The target was a siderophore-interacting protein C-terminal domain-containing protein from Actinomycetes, possibly just one domain of it. The binder was a nanobody, and both chains are numbered sequentially here, without antibody-specific numbering.

Target sequence: MGSKFRLPDPLPSEFIIFGDTASLSAINSLLDAIGDTPARVWLEWQRESDRDIPVHVSDTVTVTWLERINDGQLLREIAEQITCPPGAFAWVGCDGLTTRSIMQTIRGRHALPKTSIKAQAYWK

Starting nanobody: QVQLVESGGGLVQTGDSLRLSCAASGRTSSLDIMGWFRQAPGKERELVAAILVIISRTYYADFAKGRFTISRDNAKNMLYLRMSSLKPEDTAVYYCAASPNSRFFGEPGSFAYWGQGTQVTVSS

The predicted pose of the binder on its target:
């Protein structure tokens, strides 16, 4: 409703999502729109109460909240270690440096094509 | 569905070491976090240690830091807790726990699967 995003067409085999409280509204809109498509979501928190903010999960969506340390270290490490199956789509909405780093890792290390990545910085 | 079976508890003396094991079976590939909790008589179940599976990041309760080590053998689906310098205050039932999702992995309510518990008794 308040934010604009476009689903890949056709829908991917799964979504791989990185974000924080600044992008959570957009992530929830995405989760509402993807039906039963699997999604793995990693979110950074800076205050413990950030984890109380609702995430629109379903039976096919997993969510992990991680403390922000060392300017996004944990999300960058997760991006390095995840498995990107064929047909996956990555959605990255973090701070500028973290977003760029994760995008570079997903394109390079995991060989996901640019057309299967949405990366947008939500803050600096 | 995941089943967790603890072993390795027993009666030991102050200063001794003990290693607890937890065998996980079933849909273990979907697990995001695993951990150990303990419950002494008349007290609430409390976190001892947890491990975020994807990056092997460990977390410890303050009482456990420097004395206890959590580790995981992914190939064998085993979770371990090595306890050293045991004190009578460590006497409790120790539980293995796991979840495909965790918003607050320090809280028992965030864990979907639990073992039966193994008793550790530390005599003076």

The site centered on the target's strand from Val61 to Leu66, flanked by helical surfaces around Arg51 and Ile78. The nanobody's CDR1 and CDR3 loops met the strand, CDR3 also reached Arg51, and CDR2 lay against Leu66 and the Ile78 helix.

Every structure and binding outcome here was computed, and nothing was measured. Each mutant changed the nanobody and was compared with the baseline, the best design up to that point.

## Mutant 1: Asp32 and Ser102

With aspartate 32 to proline and serine 102 to arginine in place, predicted binding fell. Asp32 had hydrogen-bonded to target Thr64, while Ser102 had grazed the same strand. Proline cannot make that side-chain bond, and arginine may have been too bulky, but the mutant had no reliable pose to check.

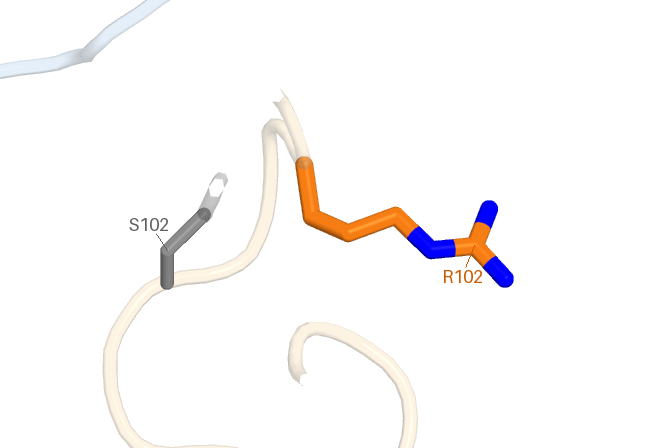
Serine 102 to arginine, with the old side chain gray and the new one orange; target residues, blue in these close-ups, were too distant to draw. Only one of the repeated predictions is pictured each time, with dashes for its possible hydrogen bonds; some don't hold up in repeat predictions, and the text doesn't count them.

## Mutant 2: Arg103

Arginine 103 to lysine rendered the binder neither more nor less potent in the prediction. Arginine had hydrogen-bonded to the backbone of target Arg51 and packed against Arg51 and Trp65. Lysine only brushed them, so keeping the positive charge may have been enough. The baseline kept arginine.

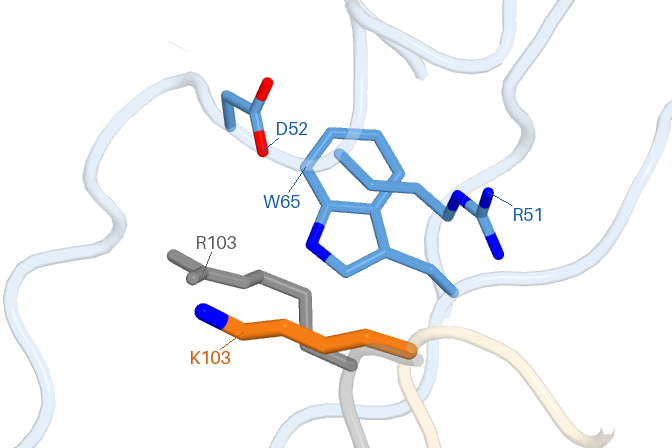
Arginine 103 to lysine, beside target Arg51, Asp52 and Trp65.

## Mutant 3: Leu52 and Phe104

Next came leucine 52 to tyrosine with phenylalanine 104 to proline. The pair badly hurt predicted binding. Leu52 had rested on target Leu66 and Phe104 on target Arg51, and the mutant could not be placed confidently. Either tyrosine's bulk or proline's constraint on CDR3 could have been responsible.

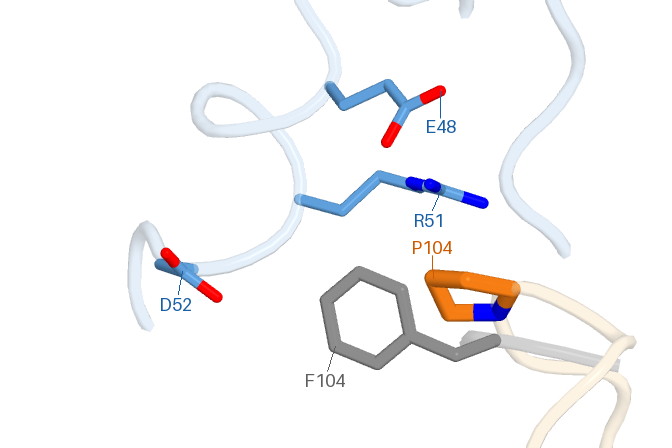
Phenylalanine 104 to proline, laid onto the earlier pose near target Glu48, Arg51 and Asp52.

## Mutant 4: Ile54 and Arg57

The call for isoleucine 54 to valine with arginine 57 to lysine: predicted binding was far down. Ile54 had packed against target Ile78 and Ile82, and Arg57 against target Leu74. No dependable pose emerged. Both replacements were smaller, so this greasy patch may have been left poorly covered.

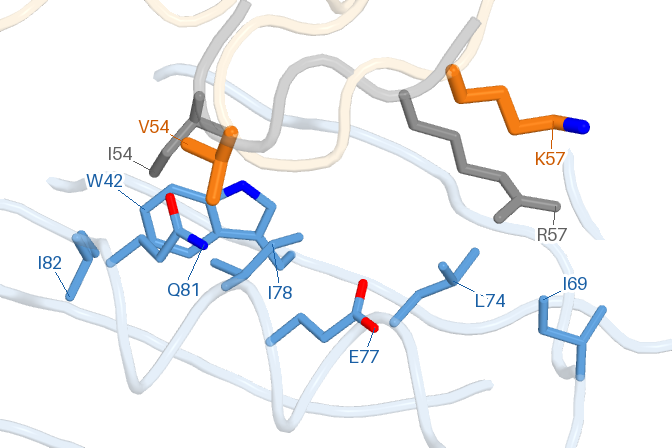
Isoleucine 54 to valine and arginine 57 to lysine, with target residues including Leu74, Ile78 and Ile82.

## Mutant 5: Asp32 and Ile55

With aspartate 32 to glutamine and isoleucine 55 to methionine, modelled binding fell sharply, leaving the pose uncertain. Glutamine may have been too long to reproduce the bond to target Thr64. Alternatively, flexible methionine may have fitted poorly where Ile55 had nestled against target Glu77, Ile78 and Gln81.

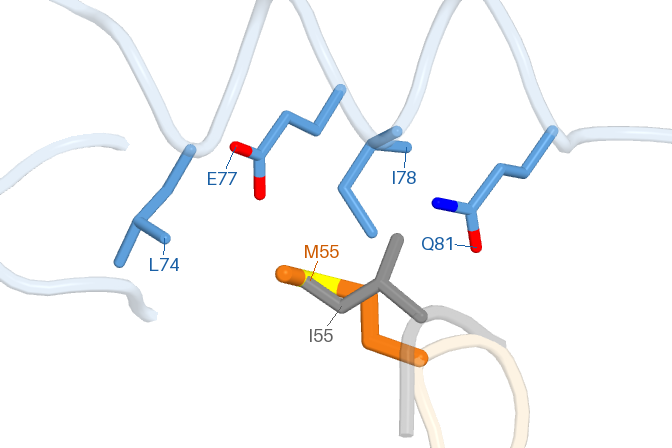
Isoleucine 55 to methionine, beside target Leu74, Glu77, Ile78 and Gln81.

## Mutant 6: Asp32 and Asn101

Aspartate 32 to tyrosine plus asparagine 101 to serine rendered the binder far less potent in the prediction. Both original residues had held the target's strand, Asp32 at Thr64 and Asn101 at Thr62 and the Val63 backbone. Without a trustworthy pose, the two changes' effects could not be separated.

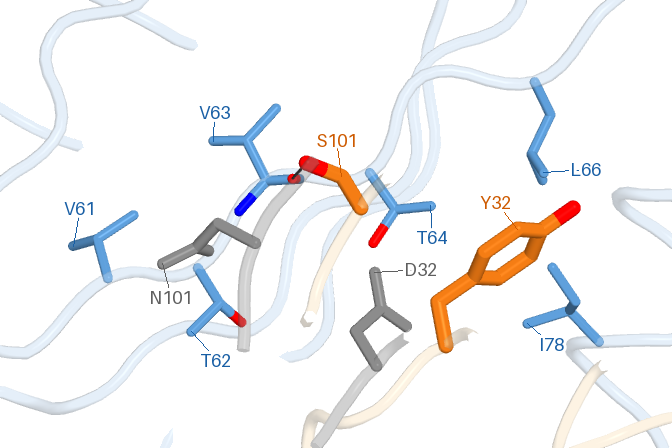
Aspartate 32 to tyrosine and asparagine 101 to serine, with target residues including Thr62, Val63 and Thr64.

## Mutant 7: Asp32 and Pro100

Now consider aspartate 32 to asparagine with proline 100 to histidine. Together they greatly helped predicted binding, and both entered the baseline. Asn32 kept the hydrogen bond to target Thr64 without the negative charge. His100, like proline, touched target Thr62 lightly, and it also grazed Thr64. Elsewhere, the binder's Arg103 gained a salt bridge to target Asp52, suggesting that CDR3 had settled differently.

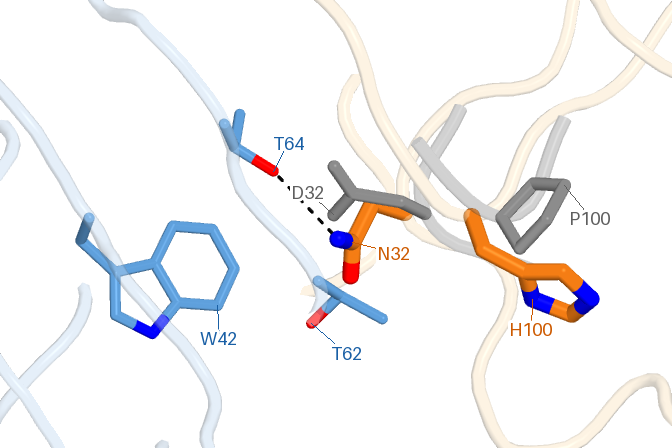
Aspartate 32 to asparagine and proline 100 to histidine, near target Trp42, Thr62 and Thr64.

## Mutant 8: His100

For histidine 100 to methionine, predicted binding came out flat. Both side chains merely skimmed the target's strand around Thr62 and Thr64. Histidine stayed, though its ring apparently offered nothing special.

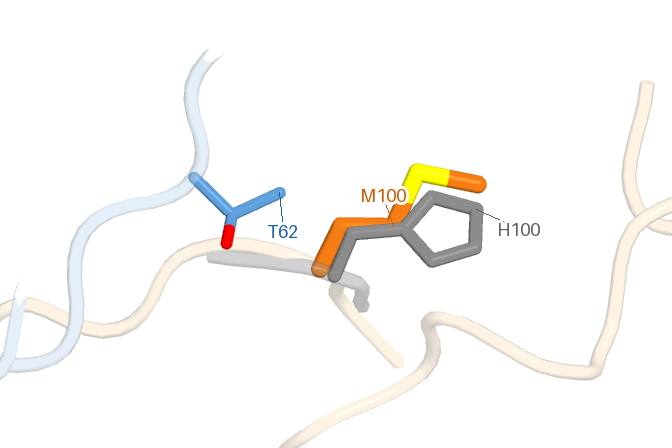
Histidine 100 to methionine, beside target Thr62.

## Mutant 9: Arg57

With arginine 57 to methionine in place, computed binding fell. Methionine still packed against target Leu74, but the binder's Arg103 lost its packing on target Trp65. The local contacts did not explain that distant loss.

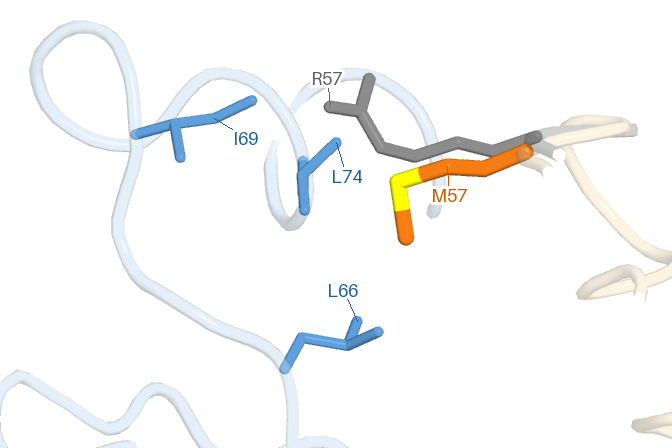
Arginine 57 to methionine, near target Leu66, Ile69 and Leu74.

## Mutant 10: Ser102

Serine 102 to lysine made the binder much less potent in the model. In this baseline, Ser102 formed backbone-to-backbone hydrogen bonds with target Val63 and Trp65, and lysine kept them. However, the binder's Arg103 lost its Asp52 salt bridge and Arg51 packing, and its Phe105 came off target Leu66. Accommodating a long, charged side chain probably disturbed the loop.

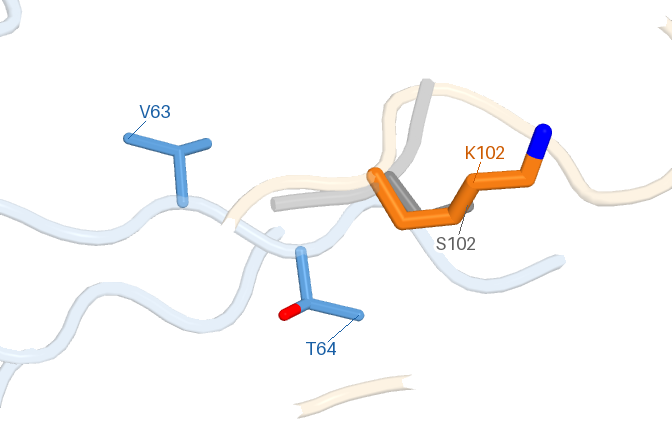
Serine 102 to lysine, beside target Val63 and Thr64.

## Mutant 11: Ser102

Then there was serine 102 to alanine. It helped predicted binding and joined the baseline. Alanine preserved the backbone bonds to target Val63 and Trp65 and added packing against Thr64. A compact, nonpolar group seemed to suit this spot better than a hydroxyl.

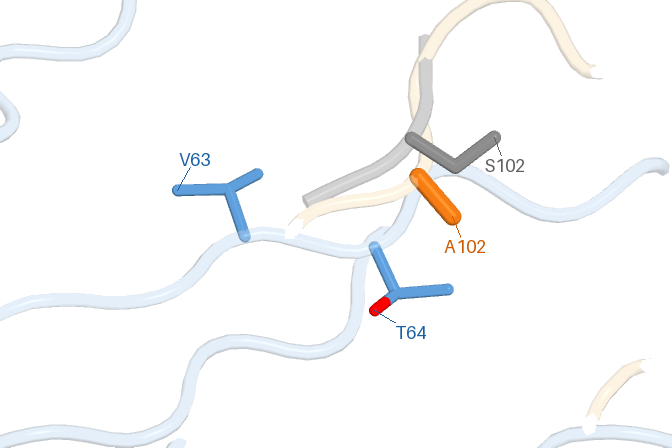
Serine 102 to alanine, beside target Val63 and Thr64.

## Mutant 12: Asn32

The call for asparagine 32 to leucine: predicted binding was far down. Leucine packed against target Trp42 and Thr64 but gave up the hydrogen bond to Thr64. The binder's Arg103 also lost a backbone bond to target Arg51 and its packing on Arg51 and Trp65. With the two side chains similar in size, polarity was the likely difference.

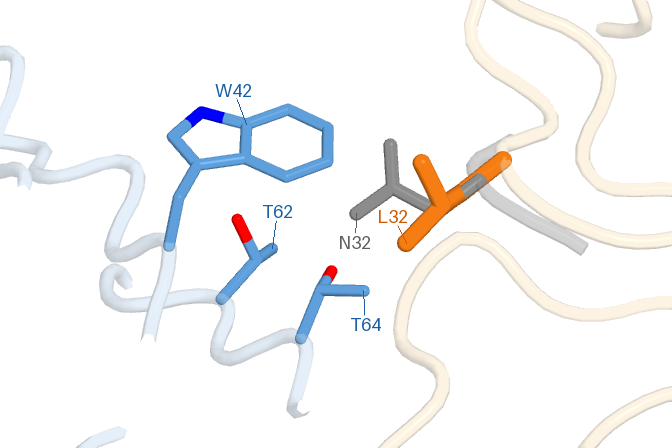
Asparagine 32 to leucine, near target Trp42, Thr62 and Thr64.

## Mutant 13: Arg57 and Arg103

With arginine 57 to tyrosine and arginine 103 to glutamate, predicted binding dropped steeply. Tyr57 kept the contact with target Leu74. Glu103 only grazed target Val63 and Trp65, losing the hydrogen bonds to Arg51 and the salt bridge to Asp52. Charge repulsion from Asp52 was a plausible cause, although tyrosine may have contributed.

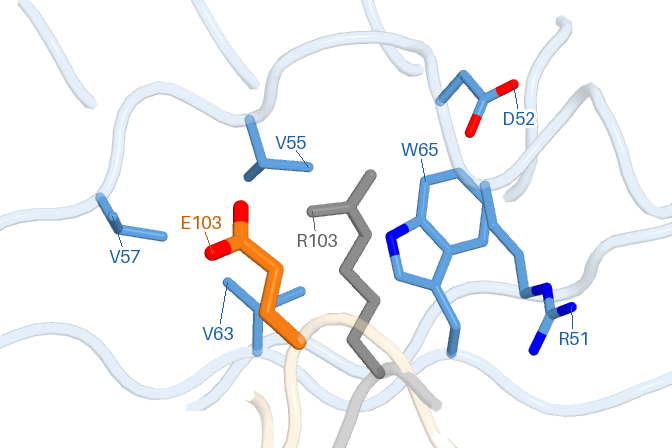
Arginine 103 to glutamate, with target residues including Arg51, Asp52, Val63 and Trp65.

## Mutant 14: Asn32 and Asn101

Asparagine 32 to proline plus asparagine 101 to serine left the binder less potent in the prediction. Pro32 traded the hydrogen bond to target Thr64 for packing on Trp42. Ser101 still bonded to the target's Val63 backbone, but packed on Val63 instead of Thr62. The binder's Ala102 also lost its packing on Thr64, so a looser hold on that threonine may have mattered.

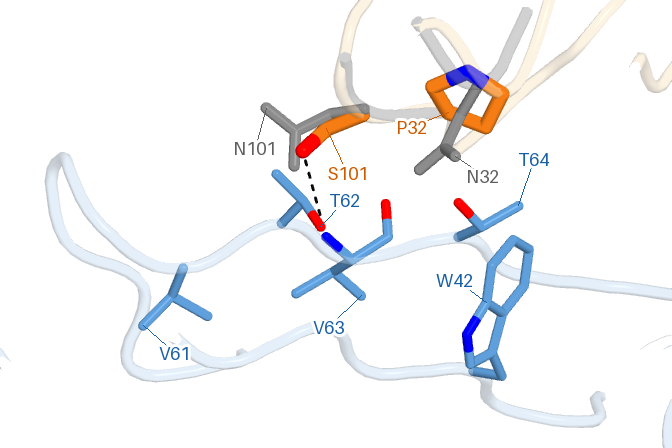
Asparagine 32 to proline and asparagine 101 to serine, near target Trp42 and Val61 through Thr64.

## Mutant 15: Asn32 and Ile54

Next up was asparagine 32 to tyrosine with isoleucine 54 to leucine. They severely hurt predicted binding, and no convincing pose remained. In this baseline, Ile54 sat against target Trp42, Ile78, Gln81 and Ile82. Leucine's different branching may have fitted poorly there, or tyrosine may have crowded target Thr64.

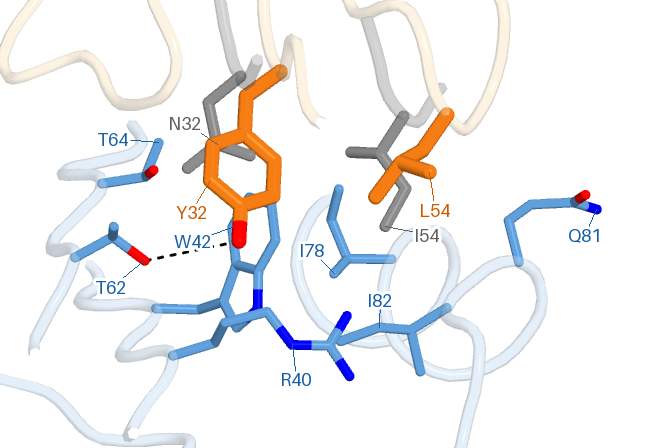
Asparagine 32 to tyrosine and isoleucine 54 to leucine, with target residues including Trp42, Thr64, Ile78 and Ile82.

## Mutant 16: Leu52 and Ile54

For leucine 52 to tyrosine with isoleucine 54 to serine, predicted binding was way down, with no reliable placement. Small, polar serine was probably a poor substitute against target Trp42, Ile78 and Ile82, while tyrosine again disturbed the residue facing target Leu66. Neither could be blamed alone.

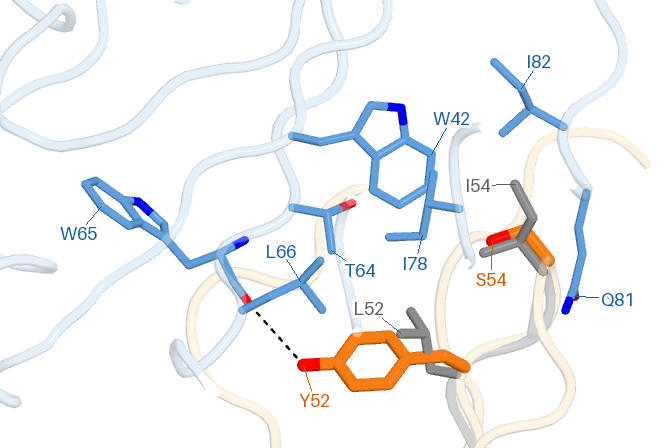
Leucine 52 to tyrosine and isoleucine 54 to serine, with target residues including Trp42, Leu66, Ile78 and Ile82.

## Mutant 17: Ala102 and Phe104

With alanine 102 to valine and phenylalanine 104 to lysine in place, predicted binding rose, and both were kept. Val102 retained the backbone bonds to target Val63 and Trp65 and the packing on Thr64. Lys104 lay against target Arg51, as phenylalanine had, and added a salt bridge to Asp52. That charge pairing could explain the gain, but neither change was tested alone.

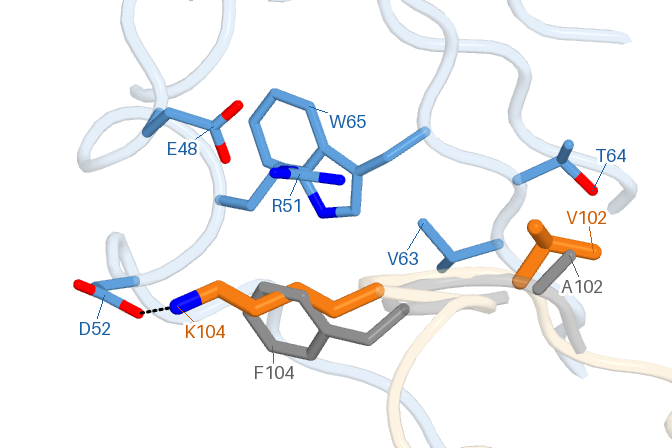
Alanine 102 to valine and phenylalanine 104 to lysine, with target residues including Arg51, Asp52 and Thr64.

## What the predictions favored

Mutant 17 was the best overall, with a confidently modelled interface and far better predicted binding than the start. It carried Asn32, His100, Val102 and Lys104.

Final nanobody: QVQLVESGGGLVQTGDSLRLSCAASGRTSSLNIMGWFRQAPGKERELVAAILVIISRTYYADFAKGRFTISRDNAKNMLYLRMSSLKPEDTAVYYCAASHNVRKFGEPGSFAYWGQGTQVTVSS

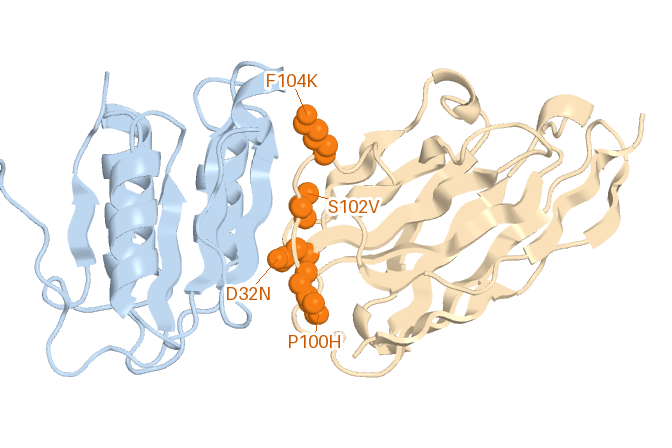
The final complex, with the target pale blue, the binder pale orange and the side chains that differ from the start as orange spheres.

Along the target's strand, the predictions favored a short polar residue at binder position 32, with asparagine hydrogen-bonding to Thr64. Asn101 bonded to the Val63 backbone, while a compact nonpolar residue at 102 paired its backbone with Val63 and Trp65. Position 100 accepted histidine or methionine. Near target Asp52, the favored design offered positive charge at both 103 and 104.

The target's hydrophobic patch was best covered by the original CDR2 residues: Leu52 on Leu66, Ile54 and Ile55 around Ile78, and Arg57 on Leu74. Every mutant that altered them fared worse in the predictions, though only position 57 was changed alone. The other things to avoid were nonpolar or bulky residues at 32, long charged side chains at 102 and, probably, negative charge at 103.